The target is a PadR family transcriptional regulator from Acaryochloris.

Target sequence: MSELNLRLTPNQEVILAALRLHRRYGLEILAAIENSGGKQIGFNSLYPNLKKLEHKGLVQSEWGDEPPEEHSGARRKYYRITDVGIRALDLKQELLAGVSAWIPETEGA

Starting binder sequence: SRYRPLDLSPEEIALVRSMVEQYDATPDLRPFDDEQFLRVVDIVLAFAKANGISVDFDSSDDSQFIDVLRQALAAQ

Predicted structure:
């Protein structure tokens, strides 16, 4: 707990969100963000941030054993979110929801 | 180039050159596969570290990344 760094940059947040329900390779992550109307990110942000997220334990990666049927001759590196990564997203959502819902005490009852 | 060169293999030099050429022709790097991207990222990180270059990995475009690659080629 005390050593867990759950702070996320905006780009790290959308990358984790793209992995919340799906194991994806890098270009799929980019496509998910673009097709959802998110801020466009380049590979200059994607891959370095994937390395940082993996170092923090928020994602895991694995090389695929078989080429994708869609005509890539190379193996794909797939990423998946970890339980810690899911917690990081949930904490951000909880913070925002809490700030949005906060009101001062109205009256003693 | 004023930058300290990396000890790049001929294959790495060819990869970096092809990526710069692809970007210059069309700012679209999607033809490259994951092994190529990850290798190039390692090259950028190593070059930036060796030369004290600060790279903004939260930028929305690849131009800074490609500029670092151009400098790495020029230092060869």
């Amino acid at each position: 707990m005390s050593e867990l760094n759950l702070r996320l940059t905006p780009n790290q947040e959308v990358i984790l969100a793209a992995l919340r329900l799906h194991r994806r390779y890098g270009l799929e992550i980019l496509a998910a963000i673009e097709n959802s109307g998110g801020k466009q990110i380049g590979f200059n942000s994607l891959y370095p941030n994937l390395k940082k997220l993996e170092h923090k334990g928020l994602v895991q990666s694995e090389w695929g054993d078989e080429p994708p049927e869609e005509h890539s001759g190379a193996r794909r590196k797939y990423y998946r979110i970890t339980d810690v990564g899911i917690r990081a997203l949930d904490l951000k959502q909880e913070l925002l929801a809490g700030v949005s819902a906060w009101i001062p005490e109205t009256e003693g009852a | 180039s004023r930058y300290r060169p990396l000890d790049l293999s001929p294959e790495e030099i060819a990869l970096v050159r092809s990526m710069v050429e692809q970007y210059d022709a069309t700012p679209d790097l999607r033809p490259f596969d994951d092994e190529q991207f990850l290798r190039v990222v390692d090259i950028v990180l190593a070059f930036a570290k060796a030369n004290g270059i600060s790279v903004d990995f939260d930028s929305s475009d690849d131009s800074q990344f490609i500029d670092v690659l151009r400098q790495a080629l020029a230092a060869q």

All structures and binding effects described here come from computation, and none has been measured.

## Design 1

Leu38→Asp + Ser60→Gly changes the binder's second helix and a loop. Leu38 rests against target Tyr47, Trp63 and Lys77, while Ser60 only grazes target residues 39–42.

The pair is predicted to strengthen binding greatly and becomes the reference. Asp38 still lies against Trp63 and Lys77, and forms salt bridges with target Lys51 and Lys77. Gly60 has no lasting contact. A carboxylate between these lysines is the likeliest source of the gain, though the substitutions are not tested separately.

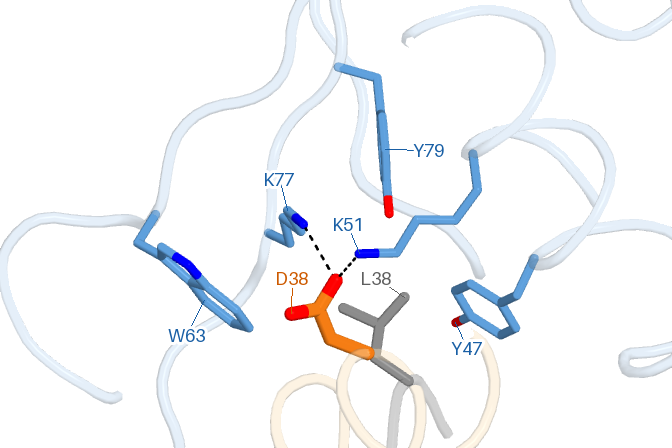
Leu38→Asp, with the old side chain in gray, the new one in orange, and target Tyr47, Lys51, Trp63 and Lys77 in blue. Only one of the repeated predictions is pictured each time, with dashes for its possible hydrogen bonds; the description keeps to bonds found in a majority of the models.

## Design 2

Phe57→Met + Asp61→Thr alters the loop before the binder's third helix. Phe57 lies against target Pro48 and Lys52, and its backbone hydrogen-bonds to target Ser45. The backbone of Asp61 bonds to target Asn44.

Predicted binding is essentially unchanged, so the reference stays. Met57 keeps the Pro48 and Ser45 contacts and adds a backbone bond to target Asn49, while Thr61 only brushes Asn44. Flexible methionine may cover enough of the proline to stand in for the ring.

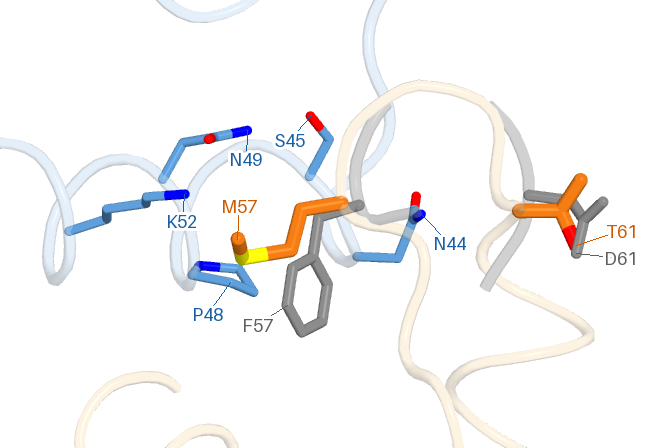
Phe57→Met + Asp61→Thr near target Asn44, Ser45, Pro48, Asn49 and Lys52.

## Design 3

Asp58→Thr replaces a binder loop residue that hydrogen-bonds to target Thr9, Asn11 and Asn49.

This is predicted to destabilize the complex severely and is dropped. The binder no longer has a reliable modelled position on the target. Threonine's branched, neutral side chain probably cannot reproduce the carboxylate's hydrogen bonds in this polar patch.

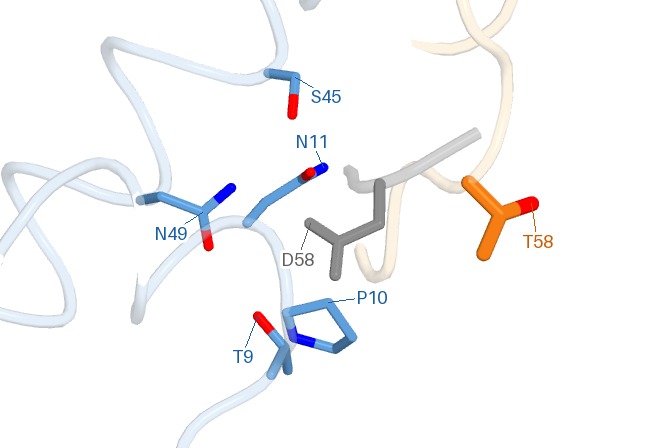
Asp58→Thr beside target Thr9, Asn11 and Asn49.

## Design 4

In Gln22→Ala + Glu35→Ala, the binder's Gln22 sits in the first helix with no regular target contact. Glu35, in the second helix, leans on target Trp63 and forms a salt bridge with target Arg75.

The substitutions are predicted to weaken binding sharply, and neither is kept. Ala22 stays clear of the target, while Ala35 hardly reaches Trp63 and cannot pair with Arg75. Those losses are the probable cause, although an effect of Ala22 on the binder's fold cannot be excluded.

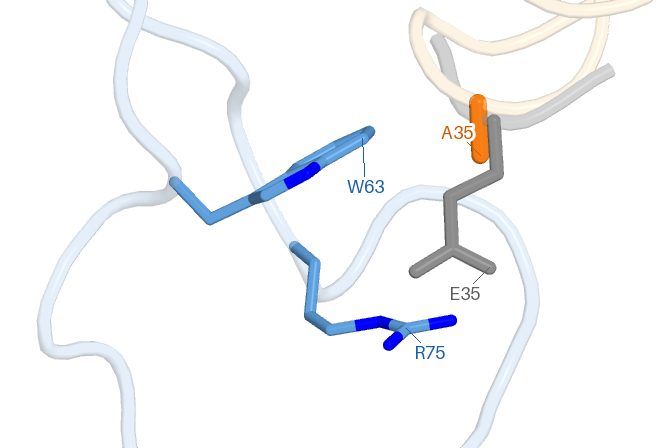
Glu35→Ala next to target Trp63 and Arg75.

## Design 5

Asp34→Asn acts on the binder's second helix. Asp34 hydrogen-bonds to target Tyr47 and the backbone of target Lys77, and touches target Trp63 and Arg76.

The change is predicted to diminish binding greatly, and the reference stands. No dependable bound arrangement emerges. Asparagine is nearly the same size but is neutral and trades an acceptor oxygen for a donor group, suggesting that this basic patch needs a carboxylate.

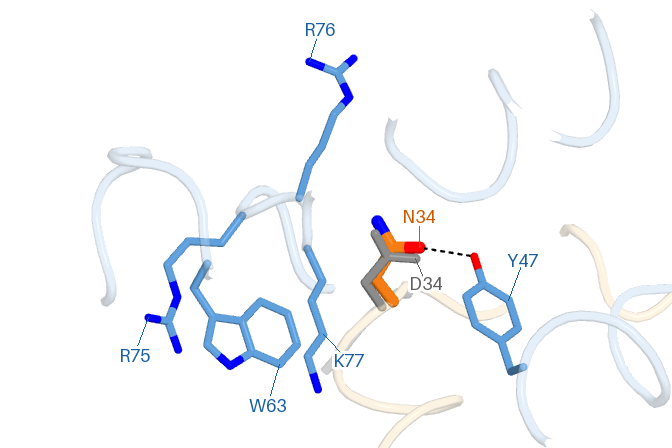
Asp34→Asn among target Tyr47, Trp63, Arg75, Arg76 and Lys77.

## Design 6

Phe37→Val shrinks a residue in the binder's second helix that sits against target Phe43 and Tyr47.

Valine is predicted to boost binding, and this design becomes the reference. Val37 touches the same aromatic rings. Elsewhere, binder Arg30 shifts from target Phe43 to Leu27, the backbone of binder Asp58 bonds to target Asn11, and binder Asp62 meets target Gly42. A smaller hydrophobic side chain may let the surfaces settle together more easily.

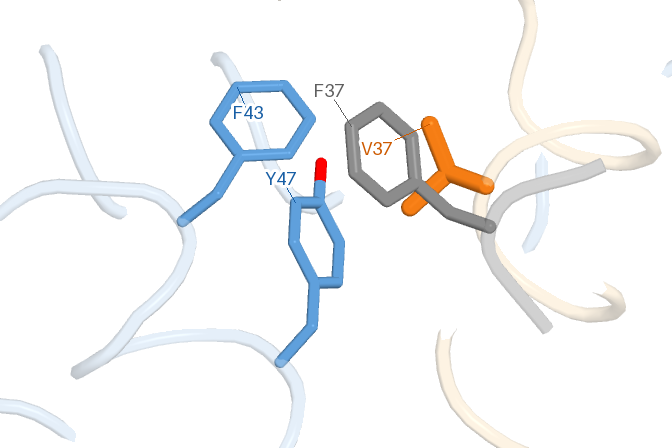
Phe37→Val against target Phe43 and Tyr47.

## Design 7

Leu29→Phe + Phe57→Asn changes separate binder loops. Leu29 touches target Phe43. Phe57 covers target Pro48 and Lys52, with backbone bonds to target Ser45.

Together they are predicted to weaken binding and are not retained. Phe29 loses steady contact with the target. Asn57 remains on Pro48 and hydrogen-bonds to target Asn44, Ser45, Asn49 and Lys52. The added polar contacts may fail to repay lost hydrophobic packing, but either position could be responsible.

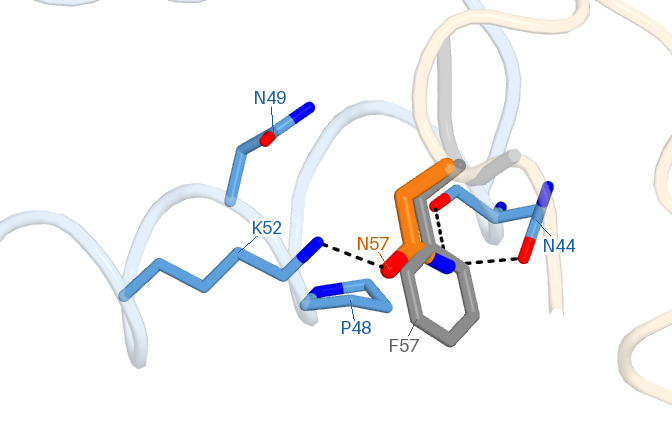
Phe57→Asn near target Asn44, Pro48, Asn49 and Lys52.

## Design 8

Gln64→His + Phe65→Leu modifies the binder's third helix. Gln64 only skims target Asn44, whereas Phe65 lies against it and bonds to it through the backbone.

This combination is predicted to stabilize the complex and is carried forward as the reference. Both new residues meet Asn44 much as the old ones do. Binder Arg30 regains target Phe43, while binder Asp58 loses a hydrogen bond to target Asn11 and binder Asp62 leaves target Gly42. These contacts do not explain the gain, and neither substitution can be credited alone.

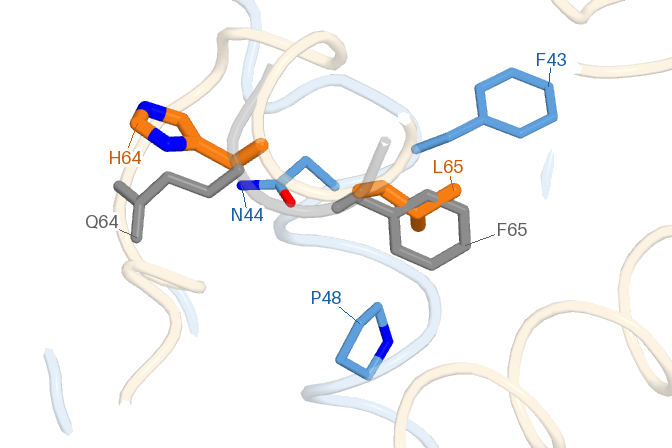
Gln64→His + Phe65→Leu near target Phe43, Asn44 and Pro48.

## Design 9

Phe57→Leu replaces the binder ring that now rests on target Asn44 and Pro48. The residue's backbone bonds to target Ser45 and Asn49.

Leucine is predicted to destabilize the complex substantially, so Phe57 stays. Leu57 touches Pro48 and Asn49 and keeps the Ser45 bond, but loses the Asn44 packing and the Asn49 bond. Since methionine is tolerated in design 2, shape may be the problem: branched leucine could fit less well than a flat ring or a flexible chain.

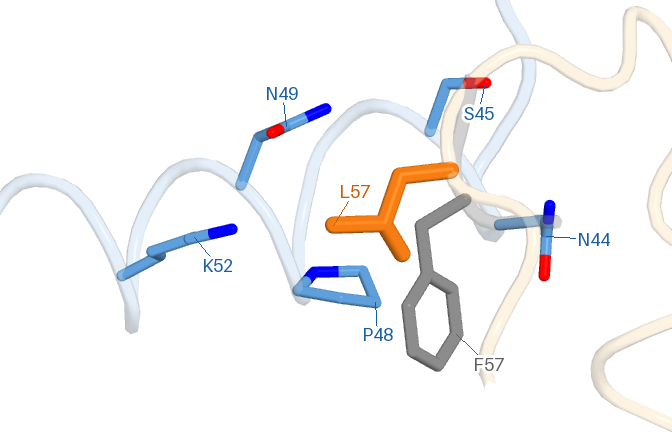
Phe57→Leu beside target Asn44, Ser45, Pro48 and Asn49.

## Design 10

Asp38→Pro + Asp58→Glu changes the binder's second helix and the following loop. Asp38 pairs with target Lys51 and Lys77 and touches target Trp63. Asp58 bonds through its backbone to target Asn11.

The design is predicted to weaken binding dramatically and is set aside. Glu58 makes hydrogen bonds with target Thr9, Asn11 and Asn49, but Pro38 scarcely meets the lysines, and binder Glu35 loses its bridge to target Arg75. Proline is the likelier cause, since it removes the charge and can distort a helix, though it is not tested alone.

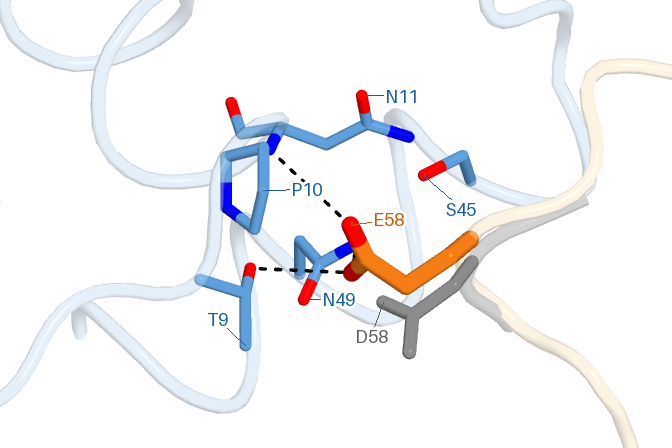
Asp58→Glu next to target Thr9, Asn11 and Asn49.

## Design 11

With Arg30→Thr + Asp38→Tyr, the binder residues replaced are a loop arginine lying against target Phe43 and the aspartate bridging target Lys51 and Lys77.

These changes are predicted to diminish binding steeply, leaving the reference in place. The binder's placement becomes too uncertain to assign contacts. Tyrosine puts a bulky, neutral ring where a small acid pairs with the lysines, and threonine may be too short to reach Phe43. Either could contribute.

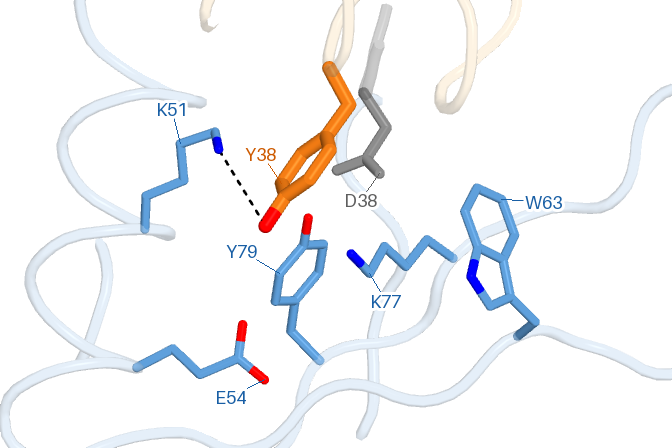
Asp38→Tyr near target Lys51, Glu54, Trp63 and Lys77.

## Design 12

Asp56→Asn neutralizes a binder loop residue whose backbone hydrogen-bonds to target Asn44.

The substitution is predicted to leave binding about the same and is not adopted. Asn56 makes the same bond. Because the contact uses the main chain, the side chain's charge probably matters little here, unlike at binder position 34.

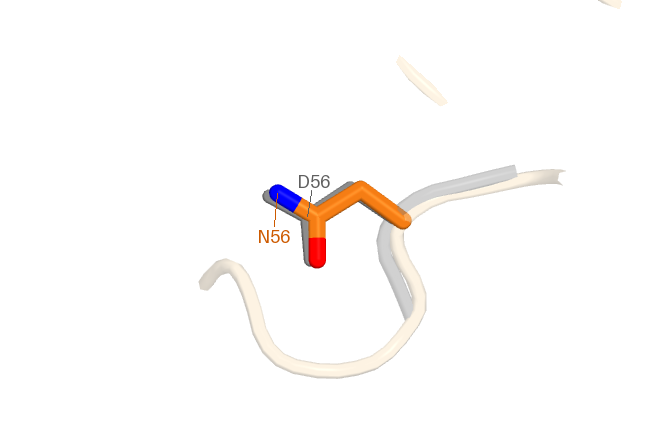
Asp56→Asn, with no target residue close enough to be drawn.

## Design 13

Val37→Ile adds a carbon to the binder side chain facing target Phe43 and Tyr47.

No appreciable change in binding is predicted, and Val37 remains. Ile37 touches the same rings, and binder Glu35 picks up a contact with target Ala74. The site appears to accept either branched aliphatic residue, with nothing gained from the extra bulk.

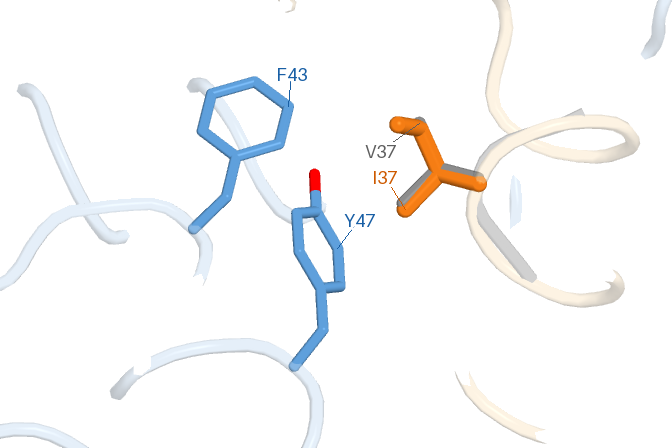
Val37→Ile facing target Phe43 and Tyr47.

## Design 14

Asp34→Glu + His64→Leu involves the binder's second and third helices. Asp34 touches target Trp63 and Arg76 and bonds to the backbone of target Lys77. His64 is only marginally in contact with target Asn44.

The pair is predicted to destabilize the complex strongly and is discarded. Glu34 keeps Trp63 and the Lys77 bond and gains a bond to target Tyr47, but leaves Arg76. Leu64 has no persistent contact. Binder Asp38 also stops packing against Lys77, and binder Asp56 and Phe57 lose contacts with Asn44. The longer acid may shift the binder, so that charge alone is insufficient at 34, but Leu64 could share the blame.

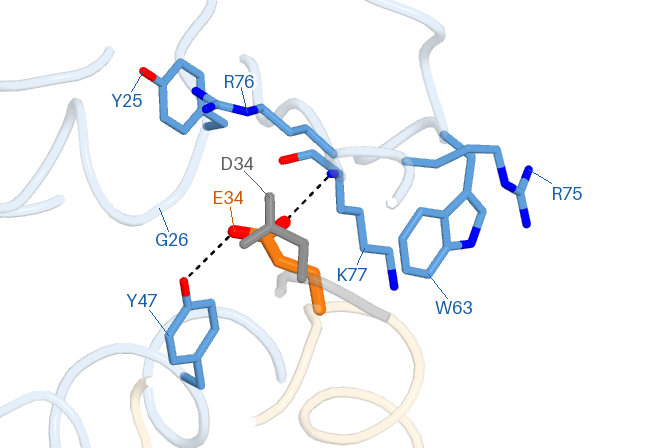
Asp34→Glu among target Tyr47, Trp63, Arg76 and Lys77.

## Design 15

Arg30→Glu + Glu35→Ile reverses one binder charge and removes another. Arg30 leans on target Phe43, while Glu35 touches target Trp63 and pairs with target Arg75.

The result is predicted to weaken binding greatly, and the reference holds. The model gives no trustworthy binding arrangement. Isoleucine cannot form the Arg75 salt bridge, which fits the outcome of design 4, although glutamate at 30 may add its own penalty.

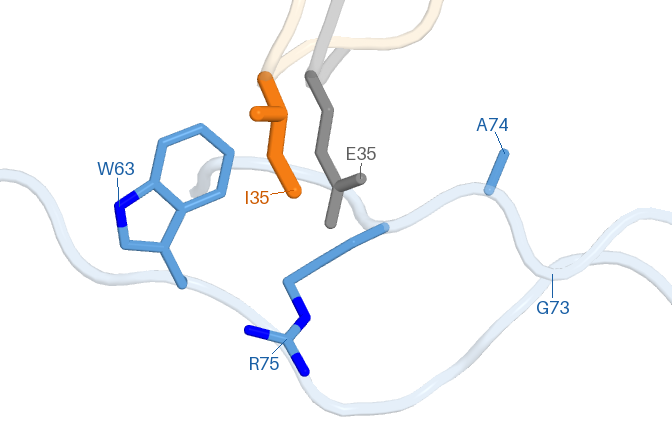
Glu35→Ile near target Trp63, Ala74 and Arg75.

## Design 16

Glu35→Ala + Ser59→Asp replaces the binder's partner for target Trp63 and Arg75, along with a loop serine whose backbone bonds to target Asn44.

This pairing is predicted to diminish binding heavily and is not kept. Ala35 only grazes Trp63, Asp59 has no stable contact, and binder Asp56 and Phe57 lose backbone bonds to the target. Every design that replaces Glu35 fares much worse, which points to its importance, although each also carries another substitution.

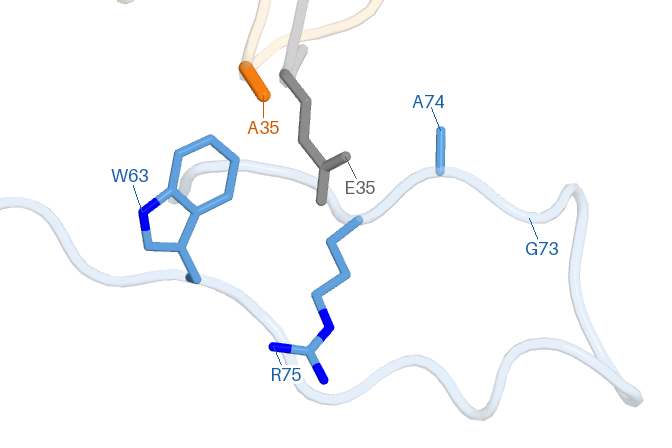
Glu35→Ala beside target Trp63, Gly73, Ala74 and Arg75.

## Design 17

In Asp42→Ser + Phe57→Met, Asp42 of the binder's second helix forms a salt bridge with target Lys51. Binder Phe57 lies on target Asn44 and Pro48, with backbone bonds to target Ser45 and Asn49.

The substitutions are predicted to weaken binding, so the reference is unchanged. Ser42 hardly reaches Lys51. Met57 preserves the backbone bonds and Pro48 contact, but packs against Asn49 instead of Asn44. Methionine's tolerance in design 2 makes the lost salt bridge the likelier cause, though that comparison uses an earlier reference.

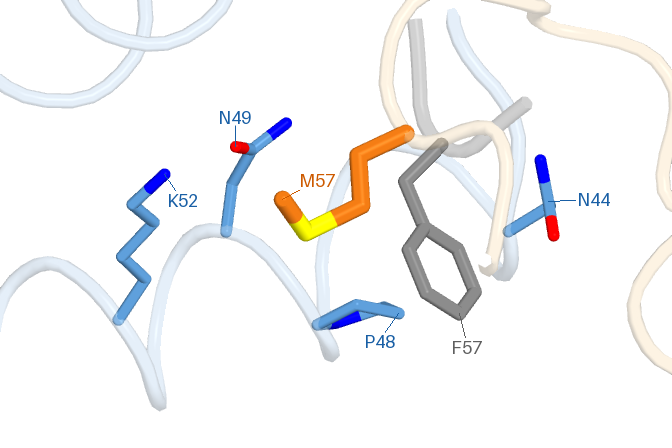
Phe57→Met near target Asn44, Pro48, Asn49 and Lys52.

## The resulting binder

Design 8 is the best overall, carrying Phe37→Val + Leu38→Asp + Ser60→Gly + Gln64→His + Phe65→Leu. It is predicted to strengthen binding greatly relative to the starting binder, and its interface is modelled with confidence.

Final binder sequence: SRYRPLDLSPEEIALVRSMVEQYDATPDLRPFDDEQVDRVVDIVLAFAKANGISVDFDSGDDSHLIDVLRQALAAQ

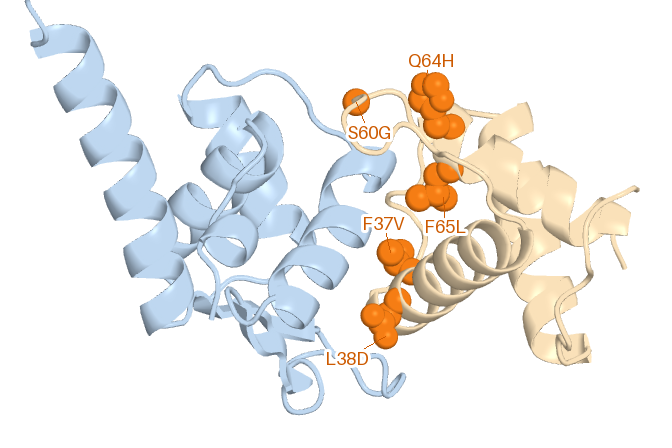
The whole final complex, with the target in pale blue, the binder in pale orange and side chains that differ from the start as orange spheres.

## What the predictions favor

The predictions favor an acidic face on the binder's second helix. Asp34 meets target Trp63, Arg76 and the Lys77 backbone, Glu35 pairs with target Arg75, Asp38 with target Lys51 and Lys77, and Asp42 with Lys51. Designs that neutralize any of these acids, or lengthen Asp34, fare worse, although only Asp34→Asn is tested alone.

Against target Phe43 and Tyr47, binder position 37 does best with valine or isoleucine rather than phenylalanine. Binder Leu29 and Arg30 also cover Phe43 and are best retained, on evidence from paired substitutions only.

In the following binder loop, the predictions favor Phe57 over target Pro48, with methionine a possible alternative, and Asp58 near target Asn11. Leucine at 57 and threonine at 58 are to be avoided, while position 56, which contacts the target through its backbone, accepts aspartate or asparagine. In the third helix, binder Asp62 bonds to the backbone of target Phe43 and Asn44, and His64 and Leu65 are favored as a pair beside Asn44.